# Reading the interface between a nanobody and a Trm112 family protein

An isoleucine, its branched, oily side chain flanked by a threonine and a glycine, lies in a loop near the C-terminus of our target, a Trm112 family protein from Rhodanobacteraceae. The binder is a nanobody (VHH). Every structure and outcome here is a computer prediction, and none comes from a laboratory assay.

Target sequence: MDQRLLSLLRCPASQAPLRPLRRDELDALNRTIAAGTATLADGQPWRTPLQAALITEDRARVYRIEDGIPVMLADQAIPTIGLDGPGDA

Starting nanobody: QVQLQESGGGLVQAGGSLRLSCAASGTIDKDYNEGWYRQAPGKQREWVAGIAPGGYKLYADFVKGRFTISRDNAKNTVFLQMNSLKPEDTAVYYCNRRDIFRSPGSNPWGKGTQVTVSS

In silico complex, binder last:
């Protein structure tokens, strides 16, 4: 991703600045995806491991990068707060 | 390794207010999402409100406009101000640091704090 383009991106829901997900964050997210507990903001489950992603500086929302292109749609974000966290089943 | 303790519940009449507290101890960091959850008898636990490290707040639709989440970083405490309480808000309330970067079992649930709203 071009760093100049990245610096221009803003969260479509909150206008917060974005940064790349760190390696440790990406690994942790992929473990959560593998566990089957990740959902998009529109309520759809997300089960595919990510190679890269962006996160808002306030760590509230993750945006996927698909084929080098950020998916900058508010309802396609992965919220970091568990909107329907099922708890320990 | 953070430990969270809920407090502030009680019995209140409909229309009343309560403020719940979630005090953190142990290993405290600032890069955490924290949320309030509730469980009524015979129902599944449901998310109520959350606050991100940068202060972004999110609410379930059934409490929007009545509840306010806030954080006091100096006290390592997150609050849930509950106004205009209804009998349907009767539940045990829990706080937890559940987010997409942590497995669901990594932060066990505490005992919670009982909120009872009488008509």

Residues are numbered sequentially along each chain, without an antibody numbering scheme. All mutations are in the nanobody, and each mutant is compared with its parent, the best design up to that point.

## 1. D31E+I100H+F101M

The starting nanobody has no reliable pose on the target, so we cannot say what its residues touch. What happens if D31E lengthens an acid in CDR1 while I100H+F101M replaces two hydrophobic residues in CDR3?

Predicted affinity decreases. The mutant's placement is just as uncertain, leaving no contacts to explain why.

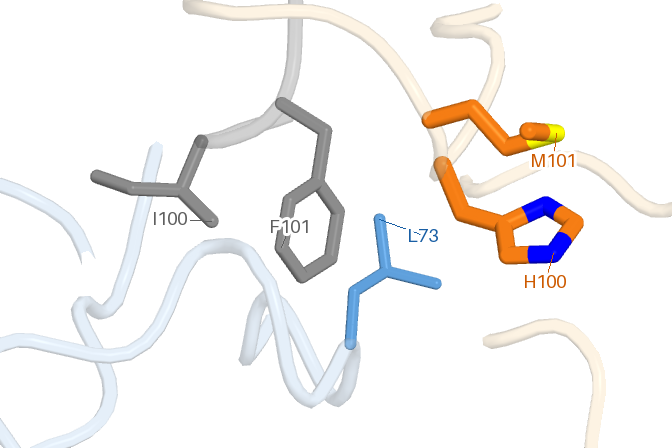
I100H+F101M and target L73, with the old binder overlaid on the new pose; in close-ups, old side chains are gray, new ones orange and target residues blue. These views use one predicted model apiece and draw its polar contacts as dashes; only those that persist from model to model count as bonds in the text.

## 2. F101K

Would a flexible, positively charged chain serve better than the aromatic ring in CDR3? F101K tests this alone.

The predicted effect is negative, and the pose remains unresolved. Losing hydrophobic surface may matter, but no dependable contact supports that guess.

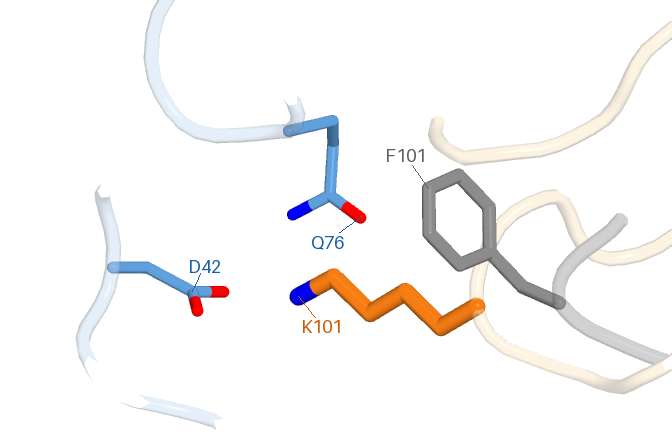
F101K and target D42 and Q76, with the old binder overlaid on the new pose.

## 3. R98L+I100F+F101S

Suppose CDR3 loses a charge, gains a ring at position 100 and takes a small serine at 101. How does R98L+I100F+F101S fare?

It is expected to reduce affinity. With neither design confidently placed, we cannot divide the loss among the mutations.

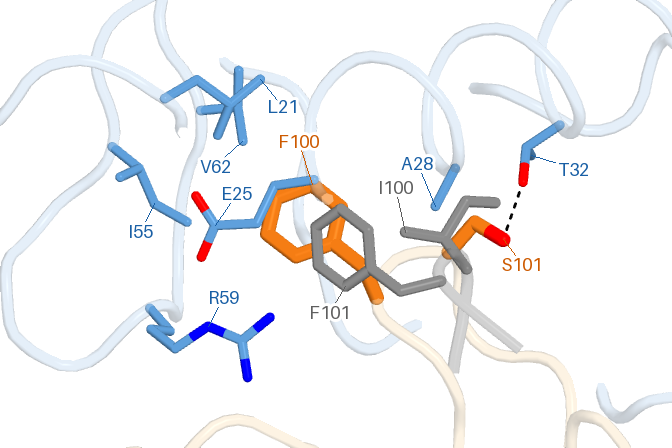
I100F+F101S and target residues including L21, E25, I55 and R59, with the old binder overlaid on the new pose.

## 4. I51L+I100T+F101M

I51L shifts a side-chain branch in CDR2, while I100T+F101M adds a hydroxyl and removes the ring in CDR3. Do these moderate changes help?

The combination is computed to be unfavorable, and again there is no trustworthy pose to interpret.

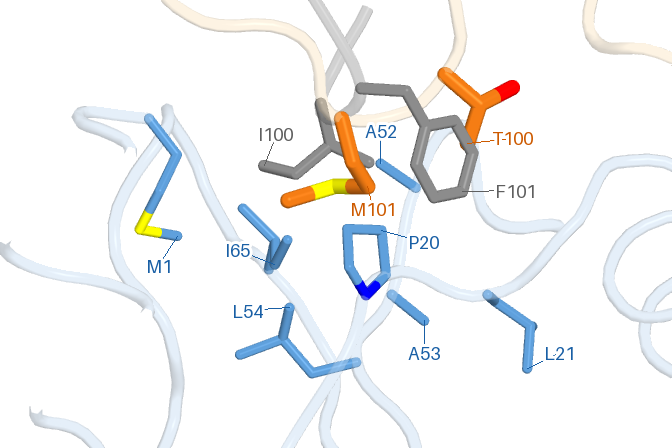
I100T+F101M and target residues including P20, L21, L54 and I65, with the old binder overlaid on the new pose.

## 5. G54R+D99V+S103A

What about more positive charge? G54R puts arginine in CDR2, and D99V+S103A removes an acid and a hydroxyl from CDR3.

Predicted affinity falls. The complex stays ill-defined and offers no explanation, so the starting design remains the parent.

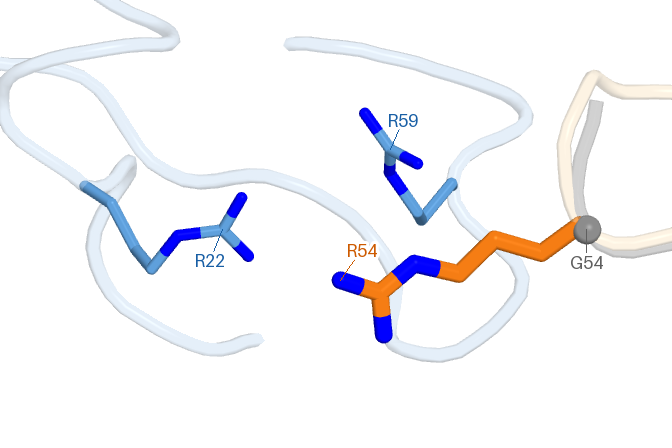
G54R and target R22 and R59, with the old binder overlaid on the new pose.

## 6. I100P+R102K+N107W

I100P+R102K+N107W gives CDR3 a proline, a different positive side chain and a large aromatic ring. What does that do for a parent with no settled contacts?

Predicted affinity rises, and all three mutations are carried forward. A pose now emerges, with binder P100 resting against target T80, while K102 and W107 find no consistent partner. Proline may hold the loop in a useful shape, though its contribution is not isolated.

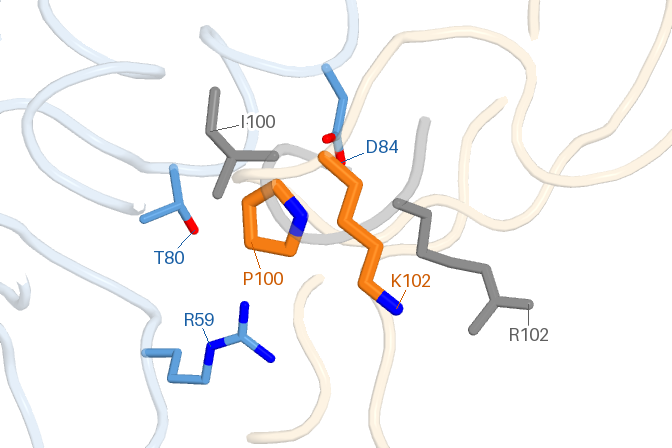
I100P+R102K and target R59, T80 and D84, with the old binder overlaid on the new pose.

## 7. G50E

Binder G50, at the start of CDR2, only grazes target I81. Is there room for the glutamate of G50E?

The predicted effect is strongly negative, and the pose becomes unreliable. Glycine probably leaves space that I81 needs, whereas glutamate would push bulk and charge against a hydrophobic side chain.

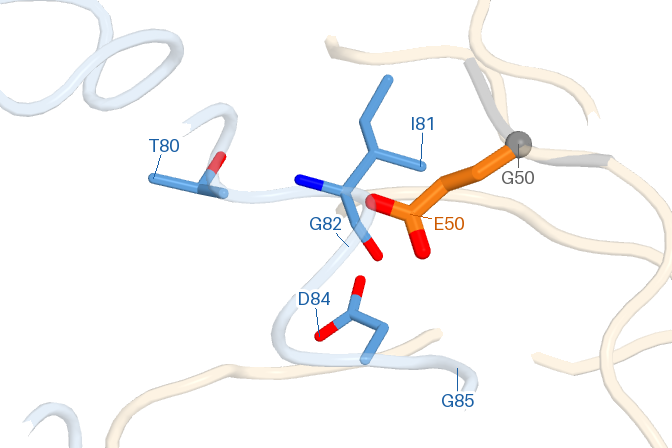
G50E and the target loop around T80, I81 and G82, with the mutant overlaid on the parent's pose.

## 8. D31N+L58F+F101Y

Binder D31 brushes target R59, and binder L58 lies against P79 and I81. Binder F101 nestles among target L21, E25, A28, I55, R59, T80 and L83. Are the conservative-looking changes D31N+L58F+F101Y tolerated?

Predicted affinity decreases sharply, and no clear pose survives. A ring at 58 could crowd I81, or tyrosine's hydroxyl could fit poorly among the largely hydrophobic neighbors of position 101. This mutant cannot separate those possibilities from an effect of D31N.

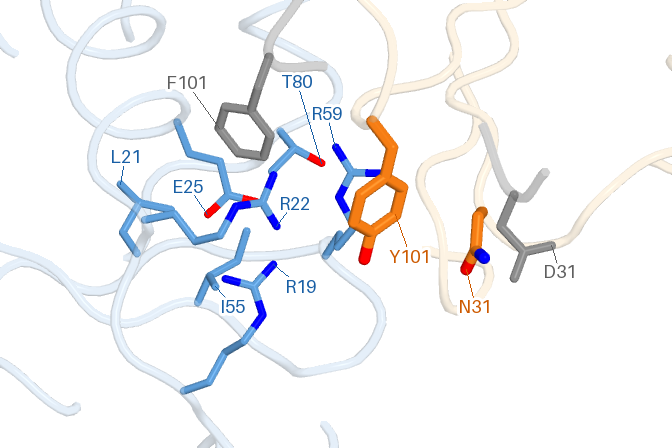
D31N+F101Y and target residues including L21, E25, I55 and R59, with the mutant overlaid on the parent's pose.

## 9. D31K+R98Q+S103P

Binder R98 lies against target D84 and D88, forming a salt bridge with the latter. D31 still skims target R59, and S103 has no steady partner. What follows when D31K+R98Q+S103P reverses one charge, removes another and stiffens CDR3?

The set is expected to enhance affinity greatly, and it becomes the parent. Q98 hydrogen-bonds to the backbone of target T80, G82 and L83 and packs against I81. K31 lightly touches target D58 and R59, as P103 does P86, G87 and D88. Elsewhere, binder P53 gains packing and G54 a backbone hydrogen bond with target D58, while F101 loses its packing on T80.

Glutamine's amide both donates and accepts hydrogen bonds, which suits an exposed loop backbone. That plausibly outweighs the lost salt bridge, although the gain belongs to the three mutations together.

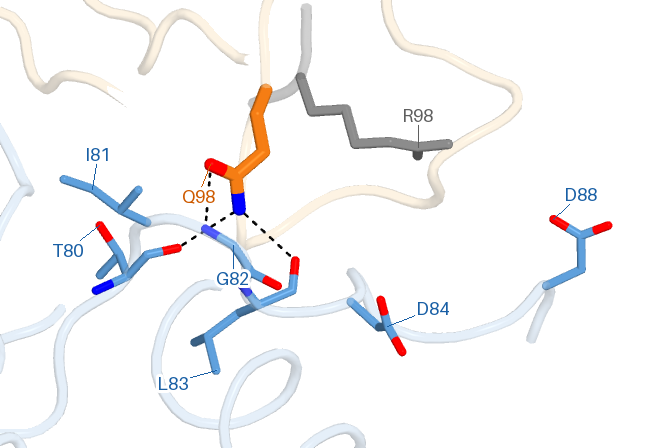
R98Q and target T80, I81, G82, L83, D84 and D88.

## 10. G50K+L58F+P103L

Binder G50 and L58 both border target I81, with L58 also meeting P79, while P103 skims target P86 through D88. Can these positions take the larger side chains of G50K+L58F+P103L?

The change is computed to be highly unfavorable, and the pose is no longer dependable. Lysine at 50 may crowd I81, as glutamate seemed to. L58F has now appeared in two poor mutants, but never alone.

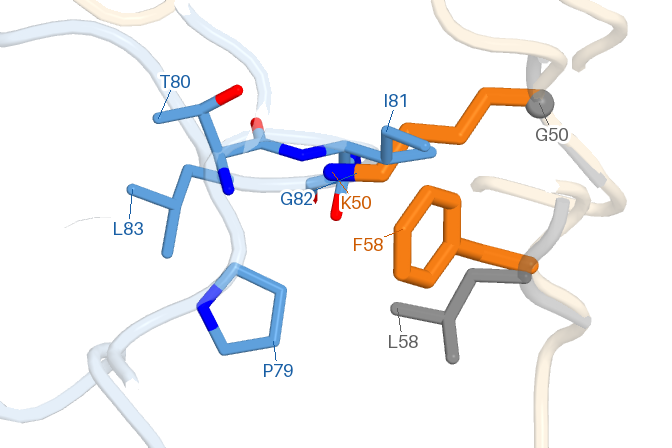
G50K+L58F and target P79 through L83, with the mutant overlaid on the parent's pose.

## 11. I51M+Y56Q+K102S

Binder Y56 covers target A60, R61 and I81. I51 makes only glancing contact with I81, and K102 with G85 and P86. What does I51M+Y56Q+K102S do to this arrangement?

Predicted affinity falls steeply, and the nanobody loses its defined placement. Y56Q is a reasonable suspect, since glutamine lacks the broad, flat face that tyrosine offers, but the other mutations may contribute.

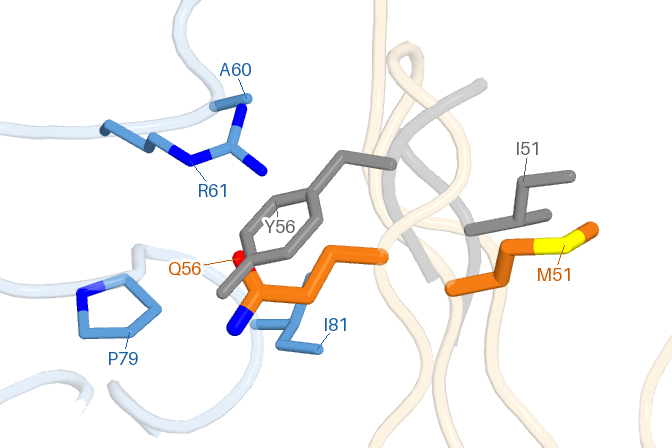
I51M+Y56Q and target A60, R61, P79 and I81.

## 12. I51M+Q98F+K102F

Binder Q98 holds the backbone of target T80, G82 and L83 and leans on I81, while I51 and K102 make only light contacts. Would the greasier surface of I51M+Q98F+K102F suit this loop?

The predicted effect is large and negative, with no convincing pose. Phenylalanine's side chain cannot replace glutamine's hydrogen bonds, a likely cost, though Q98F is not tested alone.

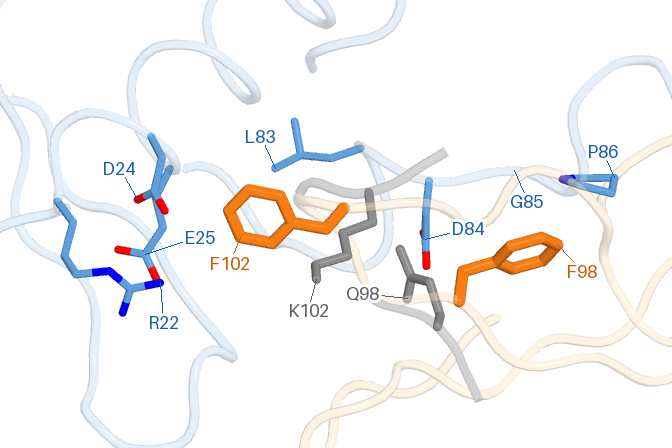
Q98F+K102F and target residues including E25, L83, D84, G85 and P86.

## 13. Y32V+G54L+L58N

Binder Y32 grazes target R59, the backbone of G54 hydrogen-bonds to target D58, and binder L58 packs against P79 and I81. How does Y32V+G54L+L58N compare?

It is expected to reduce affinity substantially. V32 has no stable contact, L54 keeps the backbone bond and adds packing on D58, and N58 retains I81 but not P79. Binder Q98, though unchanged, loses its bonds to T80 and G82 and its packing on I81. The mutations may therefore disturb how the whole target loop is seated.

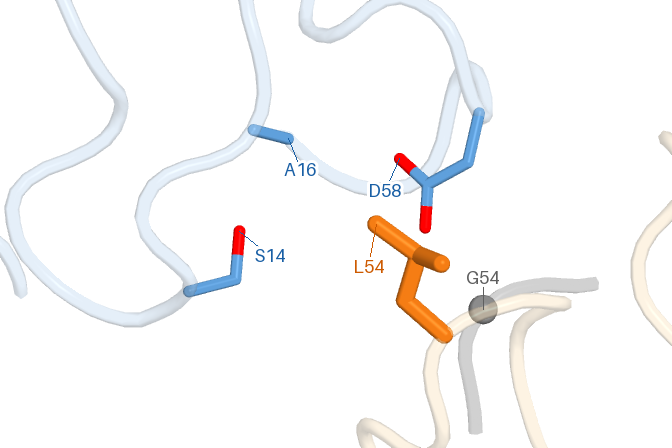
G54L and target S14, A16 and D58.

## 14. W107M

Binder W107 in CDR3 barely reaches target L83 and G85. Can W107M swap so lightly engaged a ring for a slimmer chain?

Predicted affinity decreases markedly. M107 makes no lasting contact, and the pose shifts. Binder Y37 gains packing on target P86, but P53 loses D58, and Q98 loses both I81 and its bond to G82. Tryptophan's bulk may brace CDR3, a role its light target contacts would not reveal.

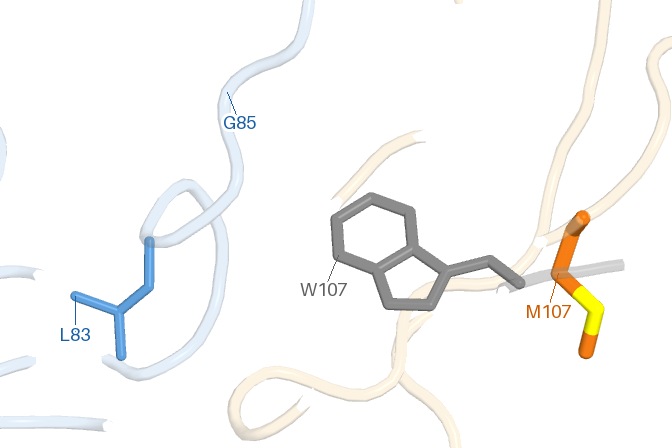
W107M and target L83 and G85.

## 15. P53Y

Binder P53 in CDR2 sits against target D58. Might P53Y offer that aspartate more surface and a hydroxyl?

Predicted affinity falls a long way, and the pose becomes uncertain. Proline probably shapes the turn that presents the G54 backbone to D58, and tyrosine may loosen that turn or simply be too large.

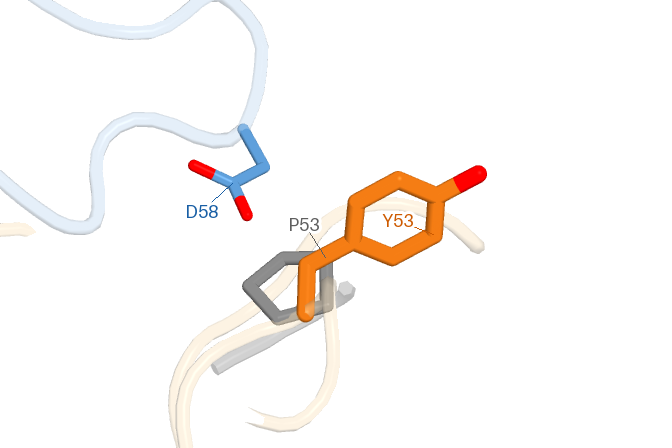
P53Y and target D58.

## 16. P104S

Binder P104 in CDR3 rests on target G85. What happens when P104S exchanges this proline for a small polar residue?

Predicted affinity increases, and the mutation is kept. S104 hydrogen-bonds to target D88 through both backbone and side chain, and W107 now packs against G85. Serine has a backbone NH and a hydroxyl, both absent from proline and both suited to a carboxylate, which likely explains the gain.

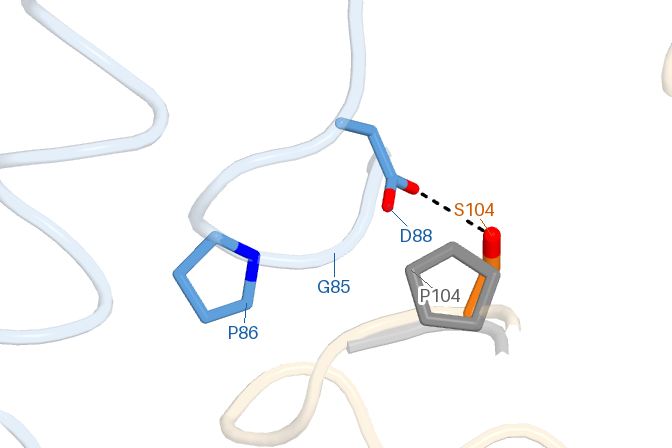
P104S and target G85, P86 and D88.

## 17. Y32M+G54P+S104T

Binder Y32 brushes target R59, while G54 and S104 hydrogen-bond to target D58 and D88, respectively. Does Y32M+G54P+S104T preserve these interactions?

It is computed to be strongly unfavorable. M32 still brushes R59, but P54, lacking a backbone NH, only packs against D58. T104 bonds to the G85 backbone instead of D88. Binder N33 also loses its packing on I81, and P53 on D58. Giving up the bonds to both aspartates is a plausible cause, though no mutation is isolated.

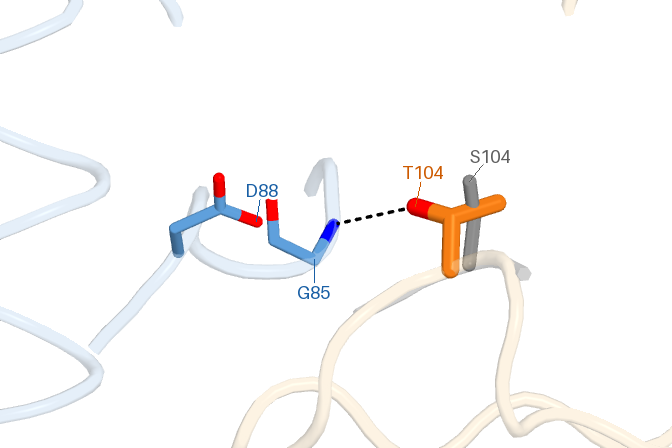
S104T and target G85 and D88.

## 18. P103V

Binder P103 touches target G85, P86 and D88 only lightly. Can P103V put a hydrophobic residue of similar size in its place?

The predicted effect is negative and large. The pose shifts, leaving V103 grazing target R31. Binder P53 loses D58, and Q98 loses I81 and its bond to T80. Proline's value here seems to lie in constraining CDR3 more than in direct contact.

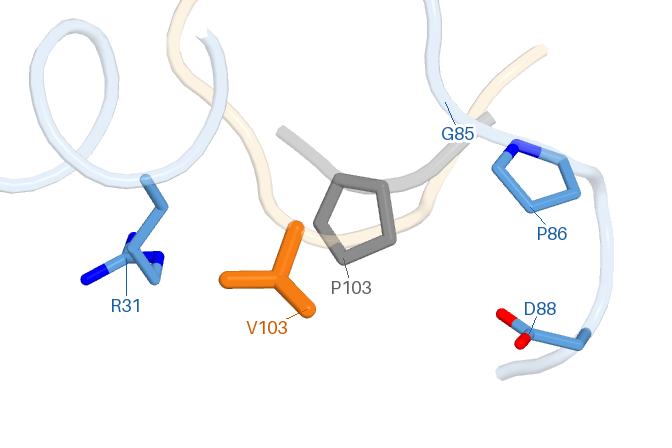
P103V and target R31, G85, P86 and D88.

## What the target wants

The best design is mutant 16, which carries D31K+R98Q+I100P+R102K+S103P+P104S+N107W. Its modelled interface is confident, and its predicted affinity is far above that of the start.

Final nanobody: QVQLQESGGGLVQAGGSLRLSCAASGTIDKKYNEGWYRQAPGKQREWVAGIAPGGYKLYADFVKGRFTISRDNAKNTVFLQMNSLKPEDTAVYYCNRQDPFKPSGSWPWGKGTQVTVSS

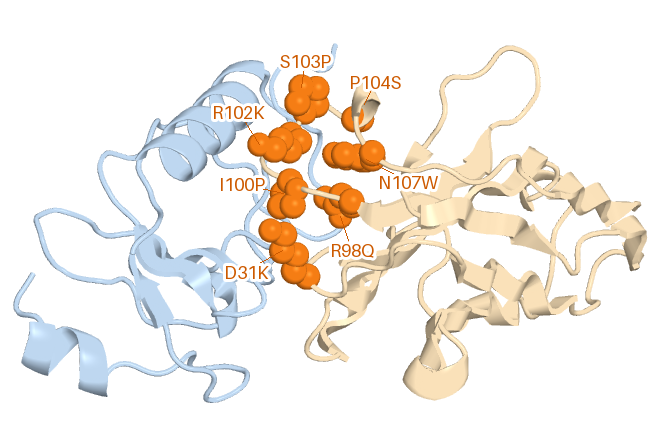
The whole final complex, with the target pale blue, the binder pale orange and side chains that differ from the start as orange spheres.

The predictions favor a binder that encloses target I81 and hydrogen-bonds to the backbone around it. Binder N33, framework W47, A52, Y56 and L58 surround that isoleucine, with glycine at 50 apparently leaving room. Glutamine at 98 bonds to the backbone of T80, G82 and L83, while N33 and P100 also engage T80. Nearby, the ring of F101 lies against target L21, E25, A28 and I55.

At the polar edges, the models favor proline at 53 and a backbone NH at 54 for target D58, and serine at 104 for target D88. Target R59 forms a salt bridge with binder D99 and a hydrogen bond with the K31 backbone. P103 and W107 appear to support the shape of CDR3.

The single mutations argue against glutamate at 50, tyrosine at 53, lysine at 101, valine at 103 and methionine at 107. Less firmly, the combined mutants argue against replacing Y56, L58 or Q98. Above all, the predictions favor avoiding bulk and charge beside I81, and not assuming that a lightly touching residue is free to change.